# Exploring an antibody interface with the toxin RelE

The target was RelE, the toxin of a bacterial toxin–antitoxin module. Its binding site consisted of β-strands and neighboring loops, and the binder was an antibody Fv made of heavy-chain (HC) and light-chain (LC) variable domains. All structures and outcomes here came from computation, and none was measured.

Target sequence: MKVTFAAGASGRSYFEKFIEGLSVQDRAVVLAVFKDIQDHGFDAKGCEFRPIEGKLWEIKIRAPTGGYRFFYAMFATGHIHVLHSYKKQGRKAPVKELEVARKRLREDLGHEK

Starting design: VH: EVQLQQSGPELVKPGASVKMSCKASGYTFTDRFMHWVKQKPGQGLEWIGYIDPDDGETKYNEKFKGKATLTSDKSSSTAYMELSSLTSEDSAVYYCARGTTMGYWGQGTLVTVSA VL: DIVMTQSPATLSVTPGDRVSLSCRASQSIDFTVHWYRQKSHESPRLLIKYASMLASGIPSRFSGSGSGSDFTLSINSVEPEDVGVYYCQNEYSDTYTFGSGTKLEIK

Modelled complex:
């Protein structure tokens, strides 16, 4: 599974900035799960994949201090593109987090051709 | 070797409730959704809903809201479905299935509603 | 709500035939369609996920294609063990819908 990450003007991915703000133990779990996604795709352990709307999907990861959510889209059968990351505060994604993911999807889908 | 072992068949009267179980093994129970699917005799498959065993979050097919209740128990790695106010229309085989792609299925629980 | 329409309802074939089963969504969806086979008195078995990805342990004679609203399951050489009912299933906006099914029979 090819995994790519949305990035801002600086070239540093939003995902990278997000995980640097996590505790050492939570960051380790999140990185291990993404490595397993690269190696095993949708059969990866420690996560679940949920359709949200249109091309927008969500990866759910439980870490020692809380649950994490990662919005993504499949750009091709073997390629997921991670758009936005947040720590779960309630049962559903806040509207603001969805809007960020929608915006980045529109921006990056145009570049992917 | 992911395995989903469902509880045995149920013969129940109209108006009663029934609760069935789906015991999971061979994976971390809290990692994946557990879906429930209905199949009336000689008919197709109908999605009921899912539960996330990690936090208890549920999603239901609108058709089954008020009919089905999904719960789970982390300590026993078991998912449950309760059907209420049973009628003959609820007579079916009920499957549990693991994960968003439903790659692993239980053997089914036959529910027969008979006066 | 998305309706998944499968055709034909029944398909009678000879072993060795190449067959194609159709699944059509009532609106355009990406490629979030899965295919299952259910043999008589058995649980469904996942064959194809995400329109074209072969599930683990499934023989290579099975393949899937399509995107948008038209999806196809193909069997390039039908074997007697392939008898059963084939279901397509979509995932869209956290909702899961099965098609009506195609029964595959041997003549």
């Amino acid at each position: 599974m090819k995994v790519t990450f949305a990035a801002g003007a600086s070239g540093r991915s939003y995902f990278e900035k997000f995980i640097e703000g996590l505790s050492v133990q939570d960051r380790a779990v999140v990185l291990a799960v993404f490595k397993d996604i690269q190696d095993h795709g949708f059969d990866a352990k420690g996560c679940e994949f949920r359709p949200i709307e249109g091309k927008l999907w969500e990866i759910k990861i439980r870490a020692p201090t809380g649950g994490y959510r990662f919005f993504y889209a499949m750009f091709a059968t073997g390629h997921i593109h991670v758009l936005h990351s947040y720590k779960k505060q309630g049962r559903k994604a806040p509207v603001k987090e969805l809007e960020v993911a929608r915006k980045r999807l529109r921006e990056d889908l145009g570049h992917e051709k | 070797e992911v395995q989903l072992q469902q509880s045995g068949p149920e013969l129940v009267k109209p108006g009663a409730s029934v609760k069935m179980s789906c015991k999971a093994s061979g994976y971390t129970f809290t990692d994946r959704f557990m879906h429930w699917v209905k199949q009336k005799p000689g008919q197709g498959l109908e999605w009921i809903g899912y539960i996330d065993p990690d936090d208890g979050e549920t999603k239901y097919n609108e058709k089954f809201k008020g009919k089905a209740t999904l719960t789970s128990d982390k300590s026993s790695s078991t998912a449950y479905m309760e059907l209420s106010s049973l009628t003959s229309e609820d007579s079916a085989v009920y499957y549990c299935a693991r994960g968003t792609t439903m790659g692993y299925w239980g053997q089914g629980t036959l529910v027969t509603v008979s006066a | 709500d998305i309706v998944m329409t499968q055709s034909p309802a029944t398909l009678s074939v000879t072993p060795g035939d190449r067959v194609s089963l159709s699944c059509r969504a009532s609106q355009s969806i990406d490629f979030t369609v899965h295919w299952y086979r259910q043999k008589s008195h058995e649980s469904p078995r996942l064959l194809i996920k995400y329109a074209s990805m072969l599930a683990s342990g499934i023989p290579s004679r099975f393949s899937g294609s399509g995107s948008g609203s038209d999806f196809t399951l193909s069997i390039n050489s039908v074997e007697p063990e392939d008898v059963g009912v084939y279901y397509c299933q979509n995932e869209y906006s956290d909702t899961y819908t099965f098609g009506s099914g195609t029964k595959l029979e041997i003549k």

Residues are numbered sequentially along each chain, without an antibody numbering scheme. In the starting model, the HC met RelE's Glu48, the nearby loop backbone, and a basic group formed by Arg50, Lys60, Arg62 and Lys88. The LC covered RelE's Phe42, Trp57 and Met74, together with the stretch from Pro51 to Lys55. Each variant was built from and compared with the current lead, meaning the best design up to that point.

## 1. HC D31L

The D31L mutation in CDR-H1 was computed to be strongly unfavorable. HC Asp31 had rested against RelE Gly46 and hydrogen-bonded to its backbone. Leucine is similar in size, but its side chain cannot form that bond, which may explain the loss. The variant could not be placed reliably on RelE, and the starting design remained the current lead.

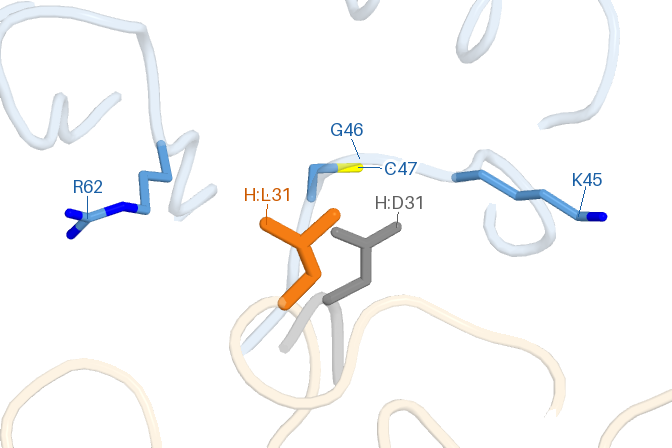
HC D31L is shown near RelE Gly46, Cys47 and Arg62, with the old side chain gray, the new one orange and target residues blue. Only one of the repeated predictions is pictured each time, with dashes for its possible hydrogen bonds; the text goes by what most predictions agree on, which may be fewer bonds.

## 2. HC R32H

R32H, at the next position, gave a far poorer predicted binder. HC Arg32 had hydrogen-bonded to the backbone of RelE Phe42 and Ala44, and had lain against Glu48 in a salt bridge. Histidine is shorter and mostly neutral, so it probably lacked both the reach and the charge. Its own contacts were uncertain.

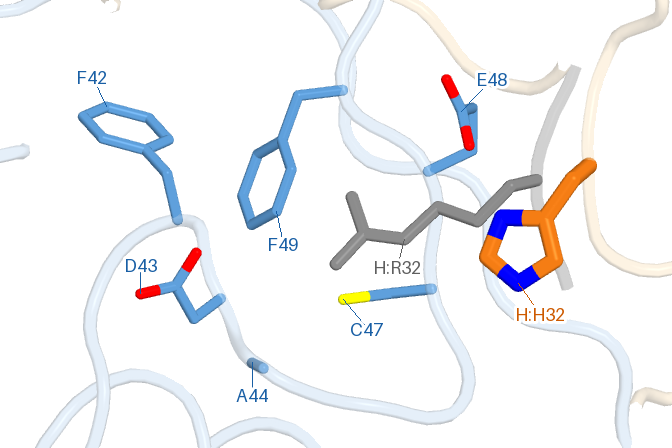
HC R32H is shown with RelE Phe42, Ala44 and Glu48.

## 3. HC R32N

With R32N, the computed effect was also strongly unfavorable, and no dependable binding geometry emerged. Asparagine can donate hydrogen bonds, but its short, uncharged side chain would be less able to reach the RelE backbone or attract Glu48. Polarity alone appeared insufficient here.

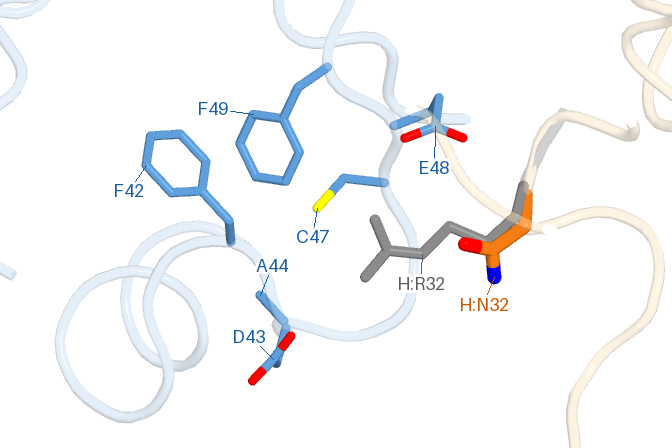
HC R32N is overlaid on the earlier design's pose beside RelE Phe42, Ala44 and Glu48.

## 4. HC E57Q

The CDR-H2 variant E57Q was a much poorer predicted binder. HC Glu57 had formed a salt bridge with RelE Arg50. Glutamine keeps nearly the same shape while removing the charge, so the result suggested that attraction to this basic surface mattered. The modelled complex was too uncertain to show what glutamine did instead.

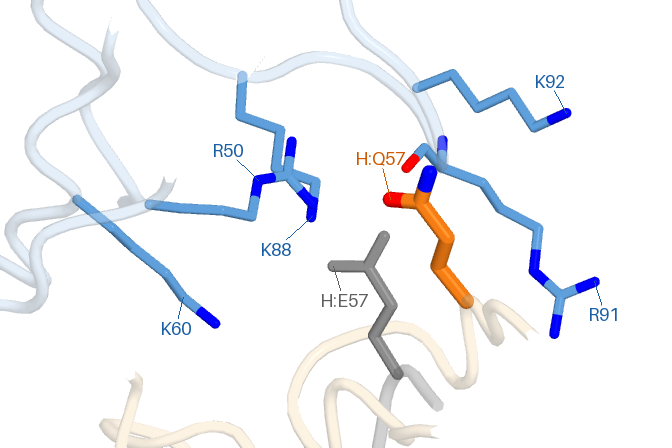
HC E57Q is shown among RelE Arg50, Lys60 and Lys88.

## 5. LC D30H

In CDR-L1, D30H was computed to be highly unfavorable. LC Asp30 had paired with RelE Lys55, and histidine offers no negative charge to sustain such a salt bridge. That was a plausible cause, although the variant had no well-defined placement in which to check it.

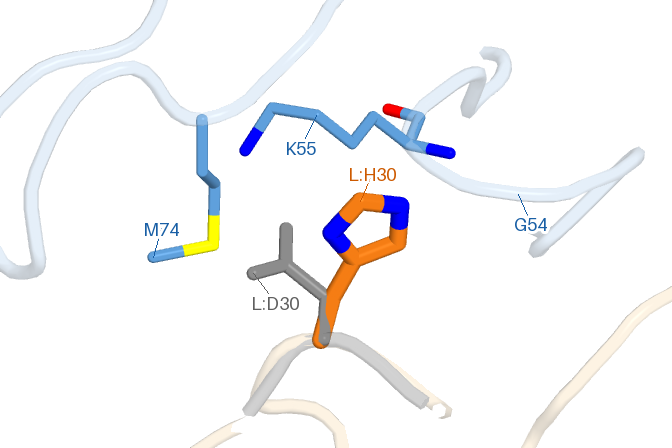
LC D30H is superimposed on the earlier design's pose near RelE Gly54, Lys55 and Met74.

## 6. LC Y92F

Y92F in CDR-L3 produced a far poorer predicted binder. LC Tyr92 had leaned against RelE Gly54, and phenylalanine keeps the ring while losing only the hydroxyl. Even so, the complex could no longer be modelled with confidence. The known contact did not explain so large an effect.

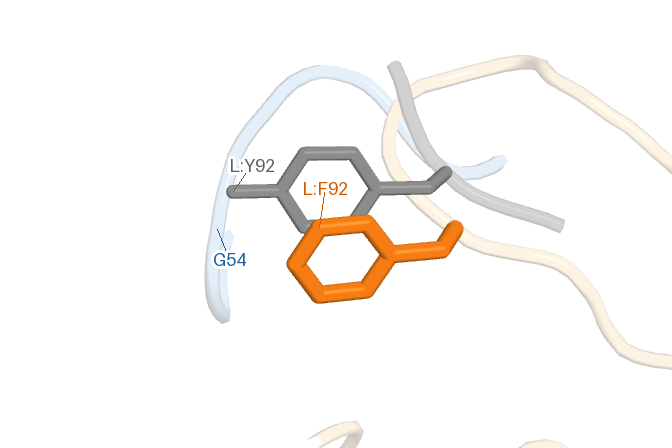
LC Y92F is shown next to RelE Gly54.

## 7. LC S93L

The neighboring mutation S93L was computed to be strongly unfavorable. LC Ser93 had only grazed RelE Pro51, Ile52 and Glu53, and the leucine variant yielded no trustworthy arrangement. The larger side chain may have crowded this stretch or disturbed CDR-L3. A residue with little contact does not necessarily have room to grow.

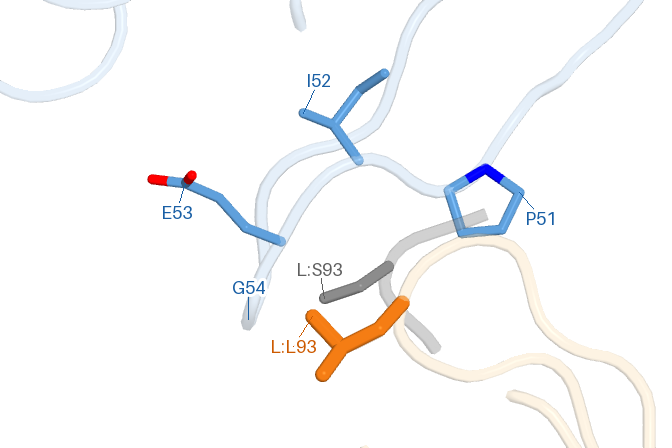
LC S93L is shown alongside RelE Pro51, Ile52, Glu53 and Gly54.

## 8. LC F31T

A much poorer predicted binder resulted from F31T in CDR-L1. The ring of LC Phe31 had sat against RelE Met74 and Ala76. Threonine, smaller and partly polar, probably covered this nonpolar patch less well, though its position could not be established. The starting design was still the current lead.

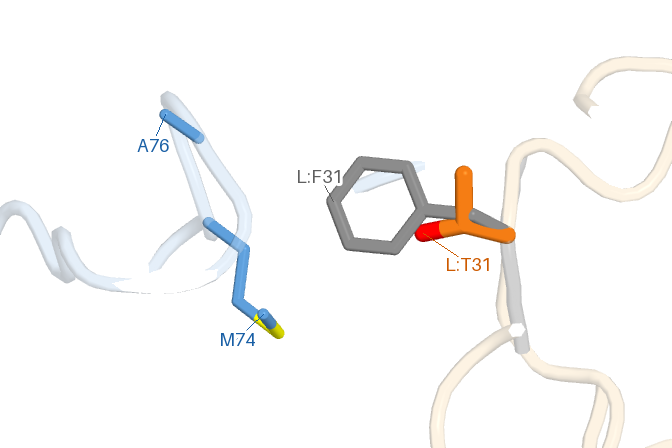
LC F31T is laid onto the earlier design's pose beside RelE Met74 and Ala76.

## 9. LC T32D

T32D, also in CDR-L1, was computed to be favorable, and this variant became the current lead. LC Asp32 lay against RelE Trp57, as threonine had. Elsewhere, HC Thr100 gained packing against RelE Phe49, while LC Asp94 lost its packing against Arg50. Added negative charge might have suited this generally basic site, but Asp32 made no salt bridge, so the contacts left the cause unclear.

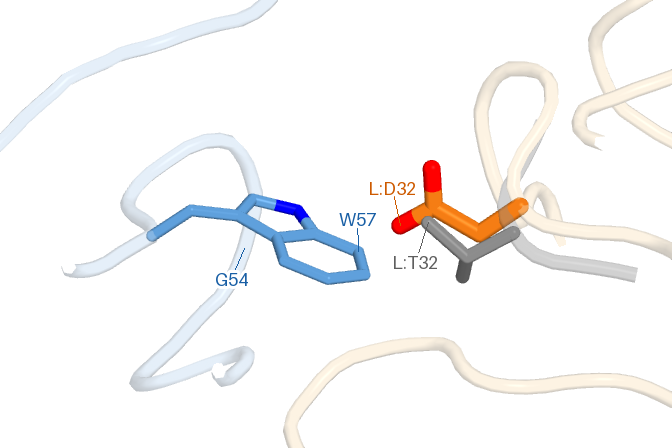
LC T32D is shown with RelE Gly54 and Trp57.

## 10. HC R32Y

Added to the design carrying LC T32D, HC R32Y gave a far poorer predicted binder. In the current lead, HC Arg32 hydrogen-bonded to the backbone of RelE Ala44 and Cys47 and rested against Glu48. The tyrosine variant found no convincing fit. Tyrosine is long, but its rigid, neutral ring was probably a poor substitute for a flexible chain with a positive tip.

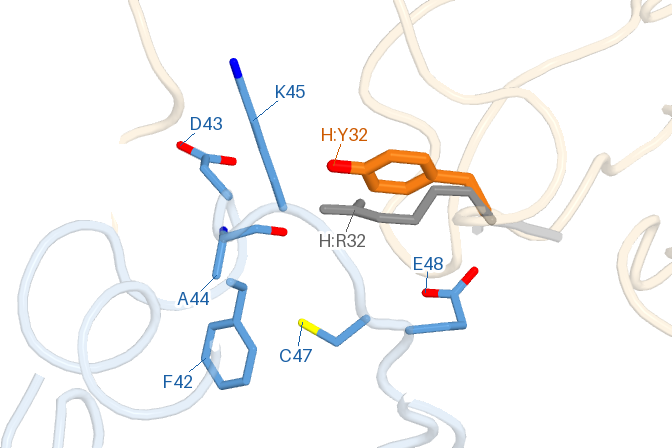
HC R32Y is overlaid on the earlier design's pose near RelE Ala44, Cys47 and Glu48.

## 11. LC M53G

The CDR-L2 mutation M53G was computed to be very unfavorable. LC Met53 had packed against RelE Phe42, whereas glycine kept no consistent contact with the target. A hydrogen bond between HC Tyr50 and RelE Arg50 also disappeared. Removing the nonpolar cover from Phe42 was a likely cause, and glycine may also have loosened the loop.

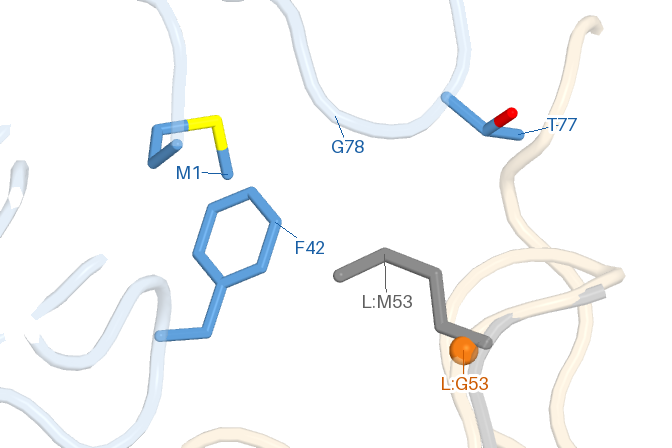
LC M53G is shown with RelE Met1, Phe42, Thr77 and Gly78.

## 12. HC D55N

D55N in CDR-H2 made the antibody a much poorer predicted binder. HC Asp55 had formed a salt bridge with RelE Lys88, and the variant's binding mode was unresolved. As with HC E57Q, an acid had become its neutral amide, again suggesting that this loop benefited from negative charge.

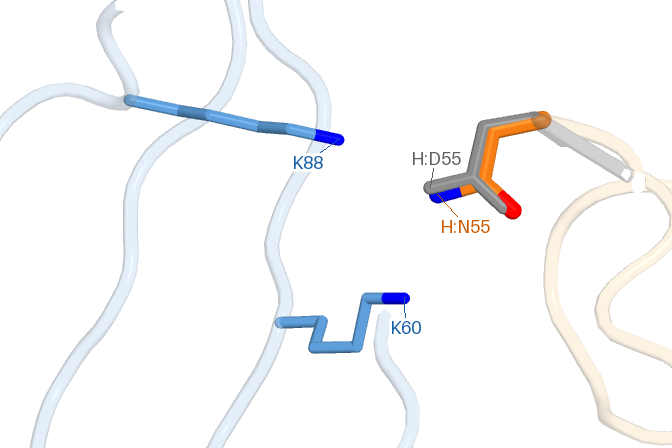
HC D55N is superimposed on the earlier design's pose beside RelE Lys60 and Lys88.

## 13. HC R32K

R32K gave a far better predicted binder and joined LC T32D in the current lead. Like arginine, HC Lys32 hydrogen-bonded to the backbone of RelE Ala44 and Cys47 and lay against Glu48. The bond from HC Tyr50 to RelE Arg50 was lost here too, so it appeared dispensable.

Unlike histidine, asparagine and tyrosine, lysine preserved a long, flexible, positively charged side chain. Its compact tip may have fitted the RelE loop more comfortably than arginine's broad guanidinium group, but the unchanged partners did not explain the size of the gain.

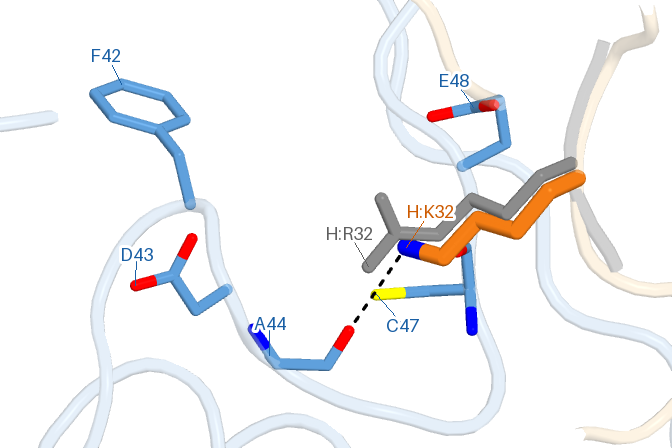
HC R32K is shown with RelE Ala44, Cys47 and Glu48.

## 14. LC E91V

In CDR-L3, E91V was computed to be favorable and was carried into the current lead. Both LC Glu91 and its replacement packed against RelE Trp57. Valine plausibly offered the indole ring a nonpolar neighbor without the cost of partly burying a charge. The gain came even though HC Thr100 lost its hydrogen bond to RelE Glu48 and LC Phe31 lost its packing against Ala76.

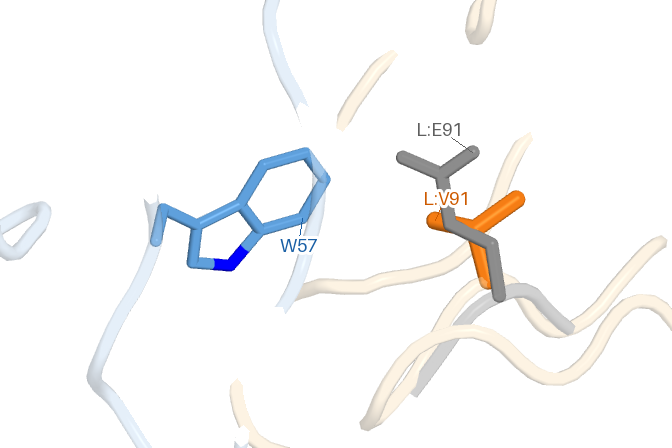
LC E91V is shown beside RelE Trp57.

## 15. HC G99V

The CDR-H3 variant G99V was a far poorer predicted binder and was not kept. HC Gly99 had only brushed RelE Glu48, and valine made no persistent target contact. HC Thr100 lost its hydrogen bond to the RelE Phe49 backbone, while HC Phe33 and LC Asp94 lost packing against RelE Lys60 and Pro51, respectively.

New contacts from HC Lys32 to RelE Cys47, HC Tyr50 to RelE Arg50 and HC Asp54 to RelE Lys60 did not compensate. Such scattered changes suggested that valine's bulk or restricted backbone had shifted the interface.

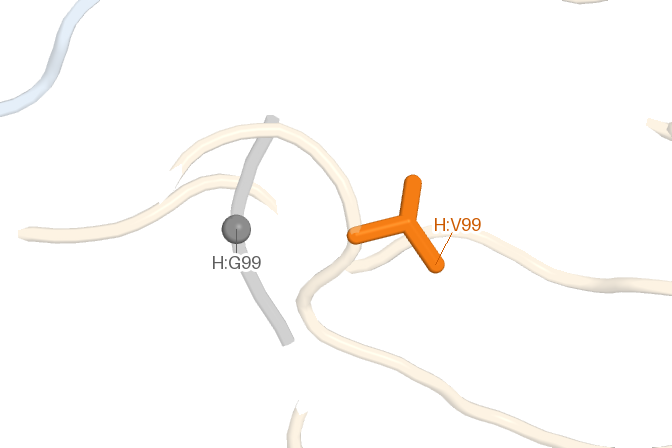
HC G99V is shown with the old binder laid onto the new pose and no RelE residue close enough to draw.

## What the predictions favor against RelE

The best design combined LC T32D, HC R32K and LC E91V. It was a far better predicted binder than the starting design, with a confidently modelled interface.

Final design: VH: EVQLQQSGPELVKPGASVKMSCKASGYTFTDKFMHWVKQKPGQGLEWIGYIDPDDGETKYNEKFKGKATLTSDKSSSTAYMELSSLTSEDSAVYYCARGTTMGYWGQGTLVTVSA VL: DIVMTQSPATLSVTPGDRVSLSCRASQSIDFDVHWYRQKSHESPRLLIKYASMLASGIPSRFSGSGSGSDFTLSINSVEPEDVGVYYCQNVYSDTYTFGSGTKLEIK

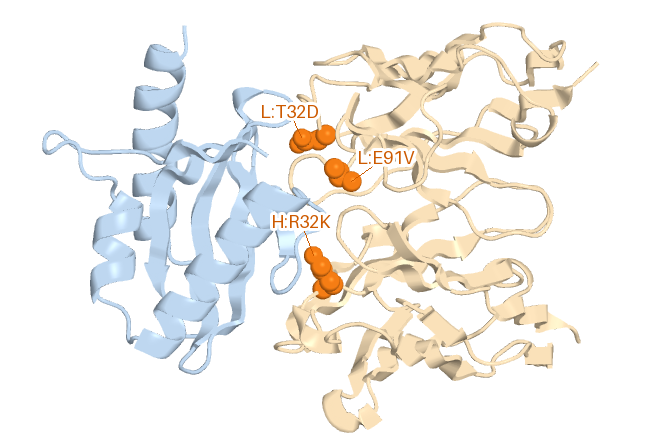
The whole final complex is shown with RelE pale blue, the antibody pale orange and the side chains that differ from the start as orange spheres.

On the HC, the predictions favored a flexible, positive side chain at position 32, with lysine the best of those tried, directed at the backbone of RelE Ala44 and Cys47. HC Asp31 and Phe33 flanked it, meeting RelE Gly46 and Glu48, and HC Thr100 bonded to the Phe49 backbone. The acidic HC residues Asp52, Asp54 and Glu57 complemented RelE's Arg50, Lys60 and Arg62. Aspartate was also preferred to asparagine at HC 55, although its salt bridge was absent from the final model.

On the LC, the predictions favored substantial nonpolar side chains at Phe31 and Met53, and valine over glutamate at position 91, although Phe31's packing did not persist in the final model. RelE Trp57 also accepted LC Asp32, so its neighbors did not all need to be nonpolar. LC Asp30 supplied the charge opposite RelE Lys55. LC Tyr50 covered RelE Phe42, Trp57 and Met74, and LC Lys49 paired with Asp43, but neither was varied.

The predictions argued against neutralizing acids that faced RelE's basic residues, removing the positive charge at HC 32, trimming nonpolar contacts, or adding bulk at HC Gly99 and LC Ser93. They also favored keeping the polar groups of HC Asp31 and LC Tyr92.